Designing a minibinder against a phage phosphoribosyl-ATP pyrophosphohydrolase

The target is a phosphoribosyl-ATP pyrophosphohydrolase from an unclassified Caudoviricetes phage, possibly one domain of the full protein. Its site is mostly helical, with hydrophobic side chains set among charged ones. The binder has 64 residues and presents two helices and a loop-like tail. Structures and binding effects here are all computed, and none is measured.

Target sequence: MINQDDIEAMRPRMPHEKVADFIVAFKGSLDPRLWISLIDEELAEYRAETFGTHNHLKELCDLLYVSTGLSLTVPEHIGMLMRDDEREKSLKQQGQVSRALEEGLQYYGEDVFMEAFARVHDSNMSKLDSNGNPILREDGKVMKGPNYKKPDLTDLLEKAA

Starting binder: MSYKSLFRKFLQLKFDFFDEFKKKYGDDDDDDDLSSDDINDLFFSFFGLPHYFFTNVTGFEPPF

This is the structural model for those sequences.
Amino acid sequence: MINQDDIEAMRPRMPHEKVADFIVAFKGSLDPRLWISLIDEELAEYRAETFGTHNHLKELCDLLYVSTGLSLTVPEHIGMLMRDDEREKSLKQQGQVSRALEEGLQYYGEDVFMEAFARVHDSNMSKLDSNGNPILREDGKVMKGPNYKKPDLTDLLEKAA
Amino acid sequence: MSYKSLFRKFLQLKFDFFDEFKKKYGDDDDDDDLSSDDINDLFFSFFGLPHYFFTNVTGFEPPF
């Protein structure tokens, strides 16, 4: 018999639910300034990849991932503590992410992007070490552990465009 | 509401912010003249809509 709890468990998790699971599992930082710096890093990596390649699709998924992380860590009361220059930087940064997502979604397609994002999430969850512990850089960034599995998106590009 | 429909709405929040952002910042000459109030309005609109979507559309409450 299927009840309401079973129905919810059967629904795939949304991007914000996946990213929240990651933050909880890895005791990730709730400091929005870290997430802003991670978005800068991912924007640089995204721009370095050739459009239409599996690495570019992977970096596009990383942009949504870290952008969602920022959204989860900046409720109104935290945003009110940020300086105006920090908020302005974040606004401009999110504009760049939104432009990249819109362009990429038009090219790769919604179904391909949704599957790619799910695989990138699974890859991020594989960063735990053999004891189920995260490996954290001094600023709180989650680092790759010995069991890390790179996402494989190559089959998805045969269906793109 | 289906997962695909929810995913689309989540992305649409990002796209709607970009359209609103262009109205205020543009590719034009007005970027340097934004007041503190304009910055705050845009920022909290950008982050307020995702939090509304998380809690009121999907029923999700962050565990932190």
């Amino acid at each position: 018999m299927i009840n309401q709890d079973d129905i919810e468990a059967m629904r795939p998790r949304m991007p914000h639910e996946k990213v929240a699971d990651f933050i909880v599992a890895f005791k990730g930082s709730l400091d929005p300034r870290l997430w802003i710096s991670l978005i800068d890093e991912e924007l640089a990596e995204y721009r370095a990849e050739t459009f239409g390649t599996h690495n570019h699709l992977k970096e596009l998924c990383d942009l949504l991932y870290v952008s969602t992380g920022l959204s989860l860590t900046v409720p109104e009361h935290i945003g009110m503590l940020m300086r105006d220059d920090e908020r302005e930087k974040s606004l401009k940064q999110q504009g760049q992410v939104s432009r990249a997502l819109e362009e990429g979604l038009q090219y790769y397609g919604e179904d391909v992007f949704m599957e790619a994002f799910a695989r990138v999430h699974d890859s991020n969850m594989s960063k735990l070490d053999s004891n189920g512990n995260p490996i954290l850089r001094e600023d709180g960034k989650v680092m790759k552990g010995p069991n890390y599995k790179k996402p494989d998106l190559t089959d998805l590009l045969e269906k793109a465009a | 509401m289906s997962y695909k429909s929810l995913f689309r709405k989540f992305l649409q929040l990002k796209f709607d912010f970009f359209d609103e952002f262009k109205k205020k910042y543009g590719d034009d000459d007005d970027d340097d003249d934004l007041s503190s109030d304009d910055i705050n309005d845009l920022f909290f609109s950008f982050f307020g809509l995702p939090h509304y979507f998380f809690t009121n559309v999907t029923g999700f409450e962050p565990p932190f």

Each candidate carries one or more swaps in the binder and is compared with the reference, the best design so far.

We begin with F53L and F54Y in the second helix. Phe53 lies against the target's Met14 and His16, and Phe54 against its His16, Ser71 and Leu72. The candidate is predicted to bind much worse and has no reliable placement. Losing one ring or adding a hydroxyl to the other may spoil the fit around His16.

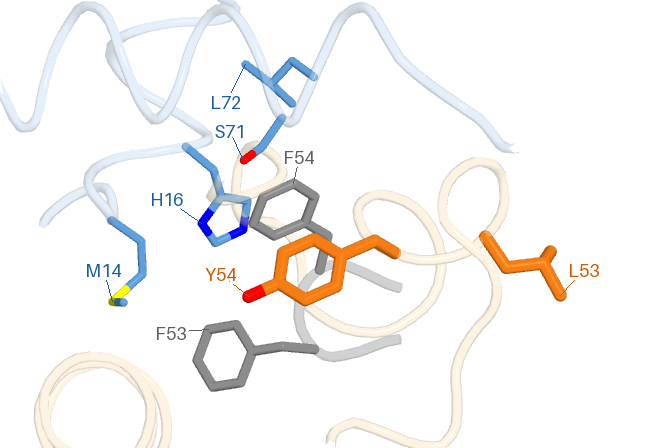
F53L and F54Y overlaid on the reference pose near Met14, His16, Ser71 and Leu72, with old side chains gray, new ones orange and target residues blue. Here and below, any dashes link polar atoms that lie close in one sampled model; some don't hold up in repeat predictions, and the text doesn't count them.

In the first helix, F7L and F10Y alter two rings that touch the target's Pro15, with Phe7 also reaching its Phe113 and Met114. The modelled interaction gets far weaker, and the pose is uncertain. This greasy patch may need the full bulk of Phe7 or dislike a hydroxyl at position 10.

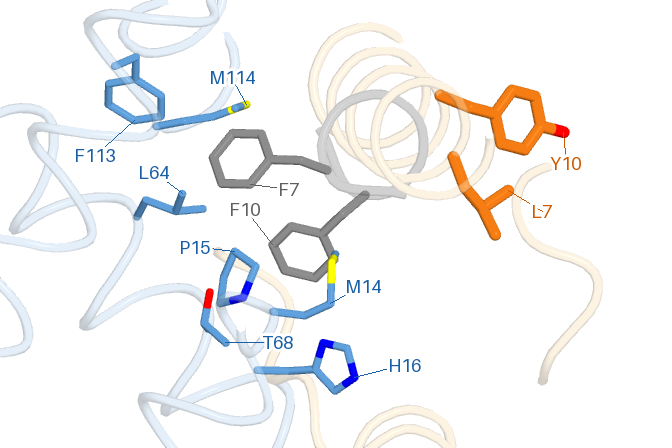
F7L and F10Y overlaid on the reference pose near the target's Pro15, Phe113 and Met114.

F44T and F47L replace two rings in the second helix. Phe44 covers the target's Glu76, Gly79 and Met80, and Phe47 its Leu70, Ser71 and Val74. Predicted binding is worse, with no dependable pose. The smaller side chains probably cover less surface, though their effects cannot be separated.

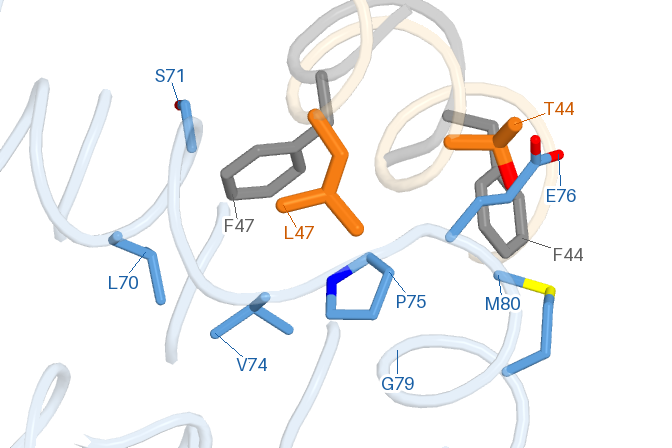
F44T and F47L with the target's Leu70, Ser71, Val74, Glu76, Gly79 and Met80.

I39F enlarges a second-helix residue that rests on the target's Glu88. The modelled interaction weakens, and the binder's position is unclear. A rigid ring may be hard to accommodate here.

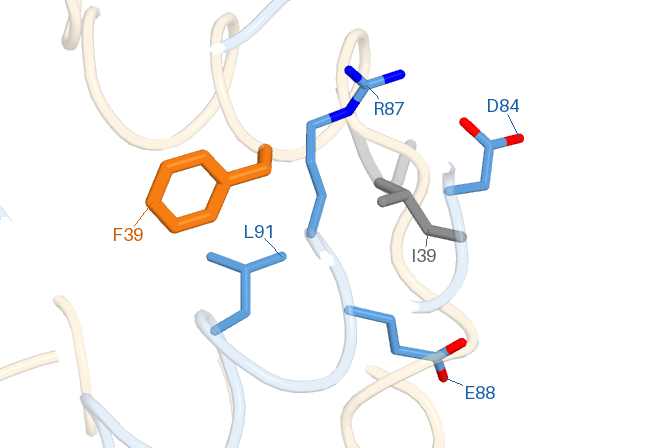
I39F overlaid on the reference pose near the target's Asp84, Arg87, Glu88 and Leu91.

P62Y changes the tail, where Pro62 only grazes the target's Leu72. This candidate is predicted to bind much better and becomes the reference. Tyr62 packs against Leu72, and neighbouring Pro63 gains the target's Ala20. Farther away, the binder's Phe18 picks up target Leu91 and Gln94, while its Phe17 and Phe21 leave Leu91. The larger side chain plausibly covers an underused hydrophobic surface, and removing proline may also free the backbone.

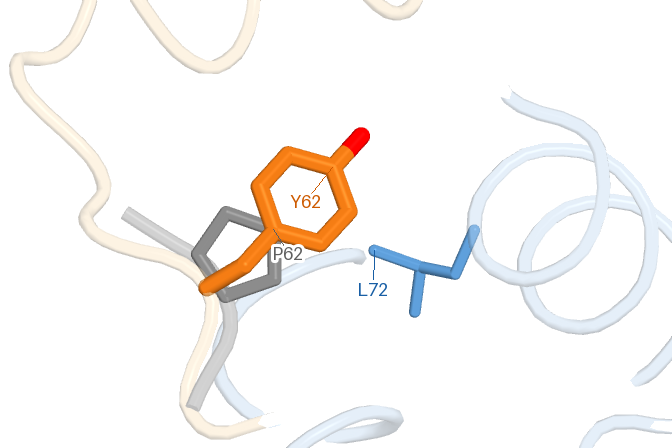
P62Y beside the target's Leu72.

Y62F removes just the hydroxyl from the ring now resting on the target's Leu72. The modelled interaction becomes much weaker. Phe62 still packs on Leu72, although the binder's Pro50 loses target Ser71. The hydroxyl appears to matter, but the contacts do not show why.

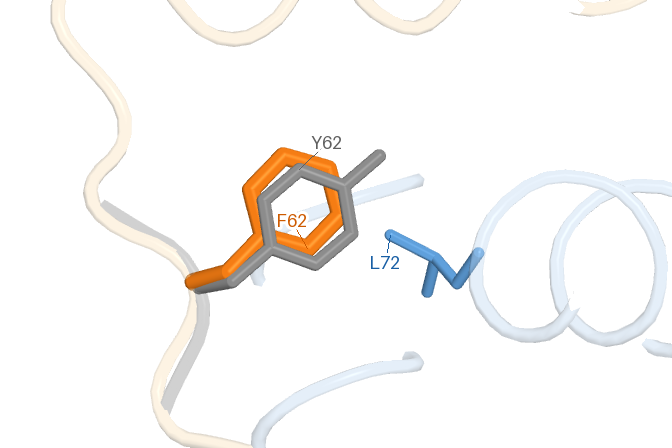
Y62F beside the target's Leu72.

Y3F makes the same chemical change in the first helix. Tyr3 packs against the target's Pro12, Met14 and Met114 and hydrogen-bonds to its Lys18. The candidate is predicted to bind worse. Phe3 keeps the packing and adds target Arg13, but cannot make the hydrogen bond, which is the likely cost.

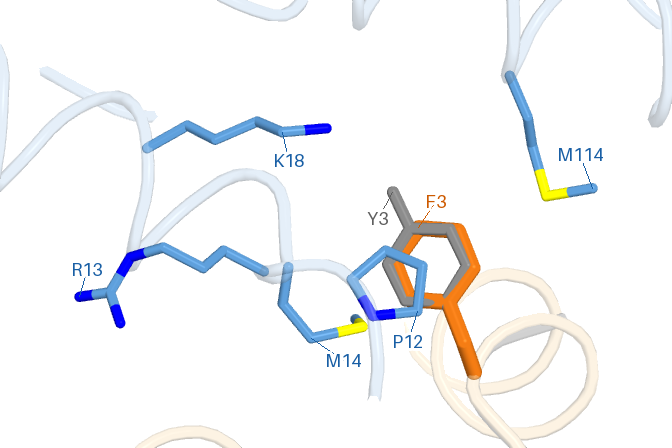
Y3F among the target's Pro12, Arg13, Met14, Lys18 and Met114.

F44Y adds a hydroxyl to a ring that spans the target's Glu76, Gly79, Met80 and, in this reference, Arg87. The modelled interaction gets weaker. Tyr44 retains only Glu76, and several first-helix contacts shift. A polar tip seems to keep the ring from settling against Gly79 and Met80.

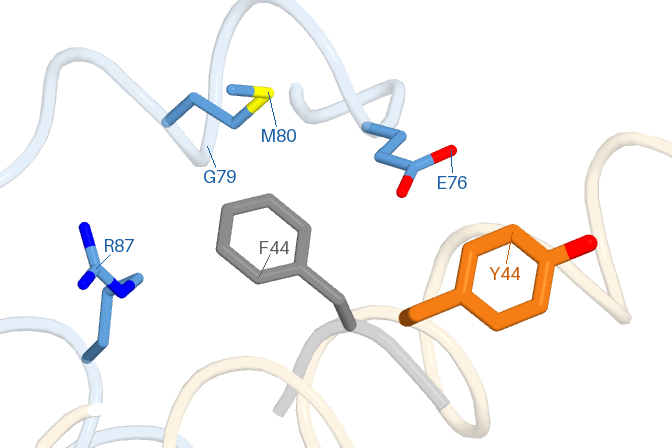
F44Y with the target's Glu76, Gly79, Met80 and Arg87.

Y3F is next paired with I39V, altering the binder's partners for target Lys18 and Glu88. Predicted binding falls sharply. Val39 still touches Glu88, but the Lys18 bond disappears, as does one from the binder's Asn40 to target Asp84. Since Y3F alone costs less, shortening Ile39 probably adds to the loss.

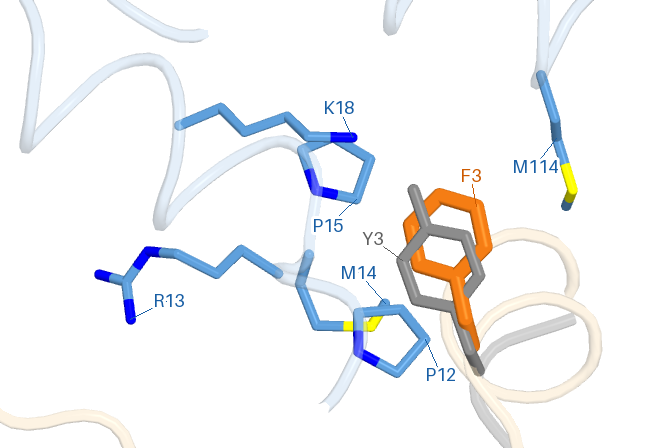
Y3F from this pair, near the target's Pro12, Met14, Lys18 and Met114.

D31W, F46T and Y62V act in three places. Asp31, in the loop between the helices, forms a salt bridge with the target's Lys92 but sits near its like-charged Glu88. Phe46 packs on target Leu91 and Gln94, and Tyr62 on Leu72. The combination is predicted to bind far worse, with no trustworthy pose. Giving up the salt bridge or either ring could be responsible.

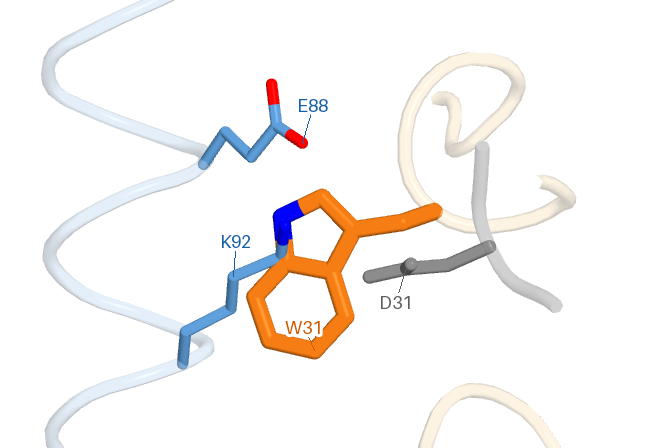
D31W overlaid on the reference pose near the target's Glu88 and Lys92.

D28V replaces an aspartate in the same acidic loop that has no lasting contact with the target. The modelled interaction is much weaker and its geometry uncertain. The contacts offer no explanation.

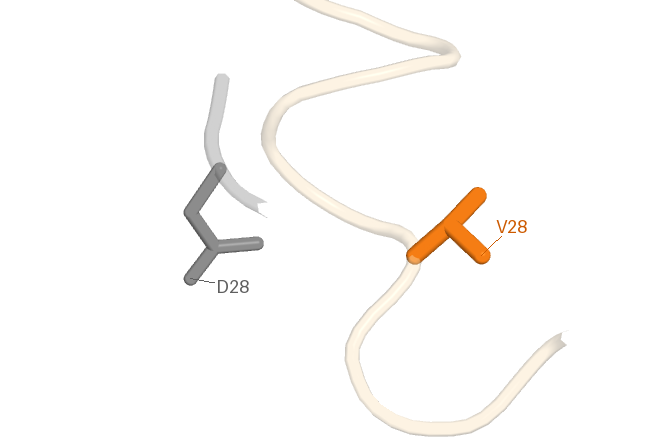
D28V overlaid on the reference pose, with no target residue close enough to draw.

Y3A, F43S and F44K remove three rings. Tyr3 sits by the target's Met14 and Lys18, Phe43 packs on its Val74, Gly79, Met82 and Arg87, and Phe44 lies alongside on its Met80. This candidate is predicted to bind worse. Ala3 keeps only target Pro12, while Ser43 and Lys44 merely brush the surface. Lost hydrophobic packing is a likely cause, shared in unknown proportions.

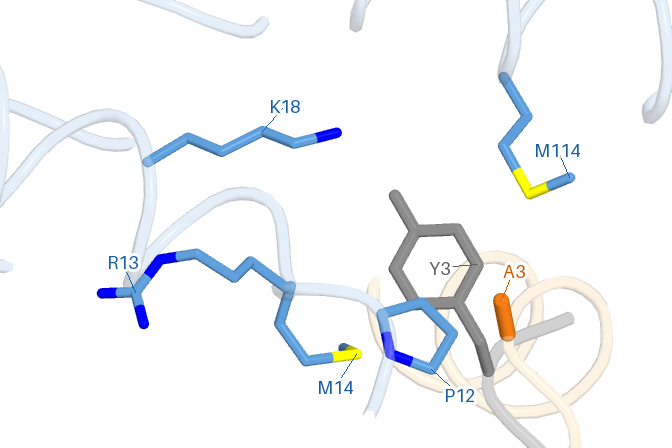
Y3A with the target's Pro12, Arg13, Met14, Lys18 and Met114.

Another candidate combines Y3F, at the hydrogen bond to target Lys18, with V57I, at a second-helix residue that makes no regular target contact. The modelled interaction weakens greatly, and no convincing pose emerges. The drop exceeds that of Y3F alone, suggesting that Ile57 is also unfavorable in this setting.

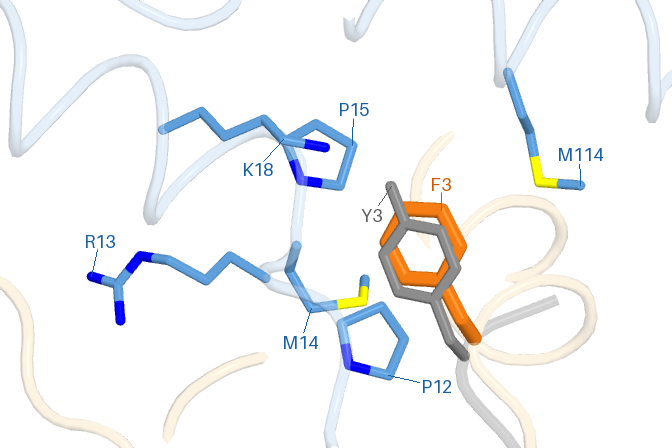
Y3F from this pair, beside the target's Pro12, Met14, Lys18 and Met114.

L42M puts a longer, more flexible chain in the second helix, where Leu42 lightly touches the target's Leu91. Binding is predicted to be much worse, and the placement is unreliable. So slight a contact does little to explain the loss.

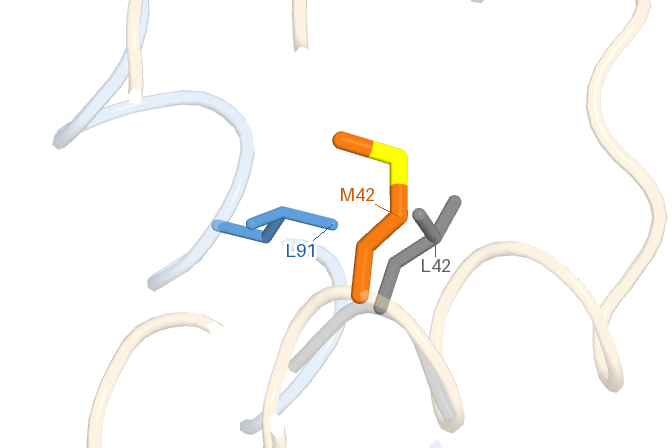
L42M beside the target's Leu91.

L42F tries a ring at that same light contact with target Leu91. The modelled interaction gets far weaker, again without a settled pose. Both replacements are hydrophobic, so leucine's particular shape may matter, perhaps within the binder's own fold.

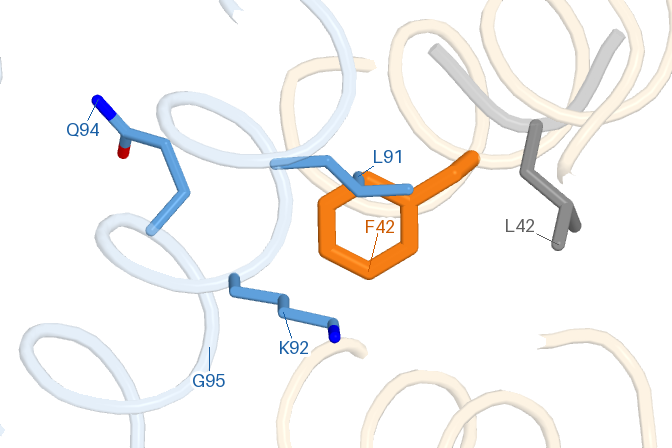
L42F overlaid on the reference pose near the target's Leu91, Lys92, Gln94 and Gly95.

D28V returns alongside D30V and S36K. Neither loop aspartate holds a steady target contact, and Ser36, in the second helix, just reaches the target's Asp84. The candidate is predicted to bind better and becomes the reference with all three swaps. Lys36 packs against Asp84 and forms a salt bridge with it, Val28 skims target Gly95, and Val30 makes no consistent contact. The charge pair is an appealing explanation, but nothing isolates it. Notice that a swap that loses alone can belong to a winning set.

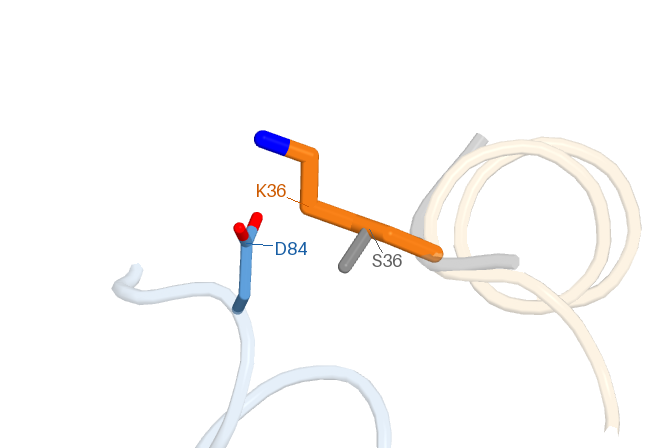
S36K beside the target's Asp84.

K14Q and E61K change charges in the first helix and the tail. Lys14 by now only brushes the target's Ser67, Thr68, Ser71, Gln94 and Ser98, while Glu61 has no stable partner there. The modelled interaction gets stronger, and both swaps are kept. Gln14 lightly touches Ser98, Lys61 stays unengaged, and the binder's Val28 now packs on target Gly95. Removing a poorly paired charge from the interface may help, but the credit could belong to either swap.

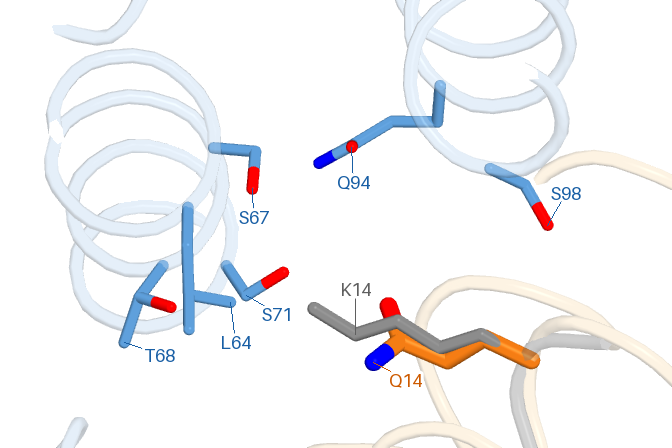
K14Q among the target's Leu64, Ser67, Thr68, Ser71, Gln94 and Ser98.

This candidate is the best overall, carrying K14Q, D28V, D30V, S36K, E61K and P62Y. It is predicted to bind much better than the starting design, and its interface is modelled with confidence.

Final binder: MSYKSLFRKFLQLQFDFFDEFKKKYGDVDVDDDLSKDDINDLFFSFFGLPHYFFTNVTGFKYPF

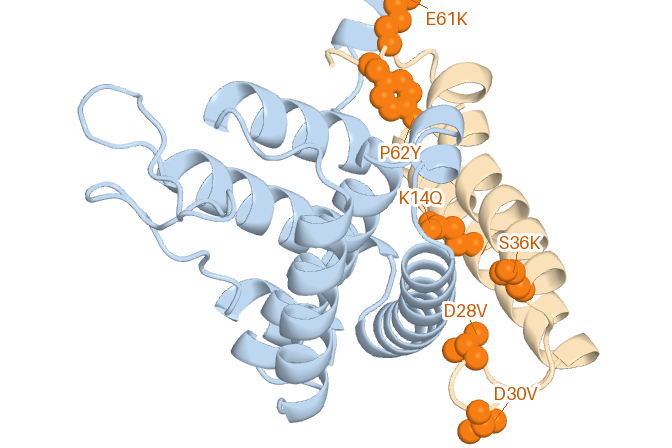
The final complex, with the target pale blue, the binder pale orange and side chains that differ from the start as orange spheres.

The predictions favor broad aromatic coverage of this target. The binder's Phe7 covers target Pro15 and Phe113, while its Phe15, Phe18 and Phe46 lie along the helix bearing Leu91 and Leu105. Its Phe43, Phe44 and Phe47 cover the target's stretch from Leu70 to Arg87, and its Phe53, Phe54, Phe60 and Phe64 line the surface around His16, Ala20 and Leu72. Most of these rings are tested only in groups or not at all. Single swaps give firmer preferences: tyrosine at binder positions 3 and 62, phenylalanine at 44, isoleucine at 39 and leucine at 42.

Around this packing, the favored design pairs opposite charges, with binder Lys4, Arg8, Asp29 and Lys36 meeting target Asp111, Glu110, Arg99 and Asp84, respectively. It also has neutral glutamine at position 14, though that change is not tested alone. The predictions argue against shrinking the interface rings, enlarging positions 39 or 42, and treating phenylalanine and tyrosine as interchangeable.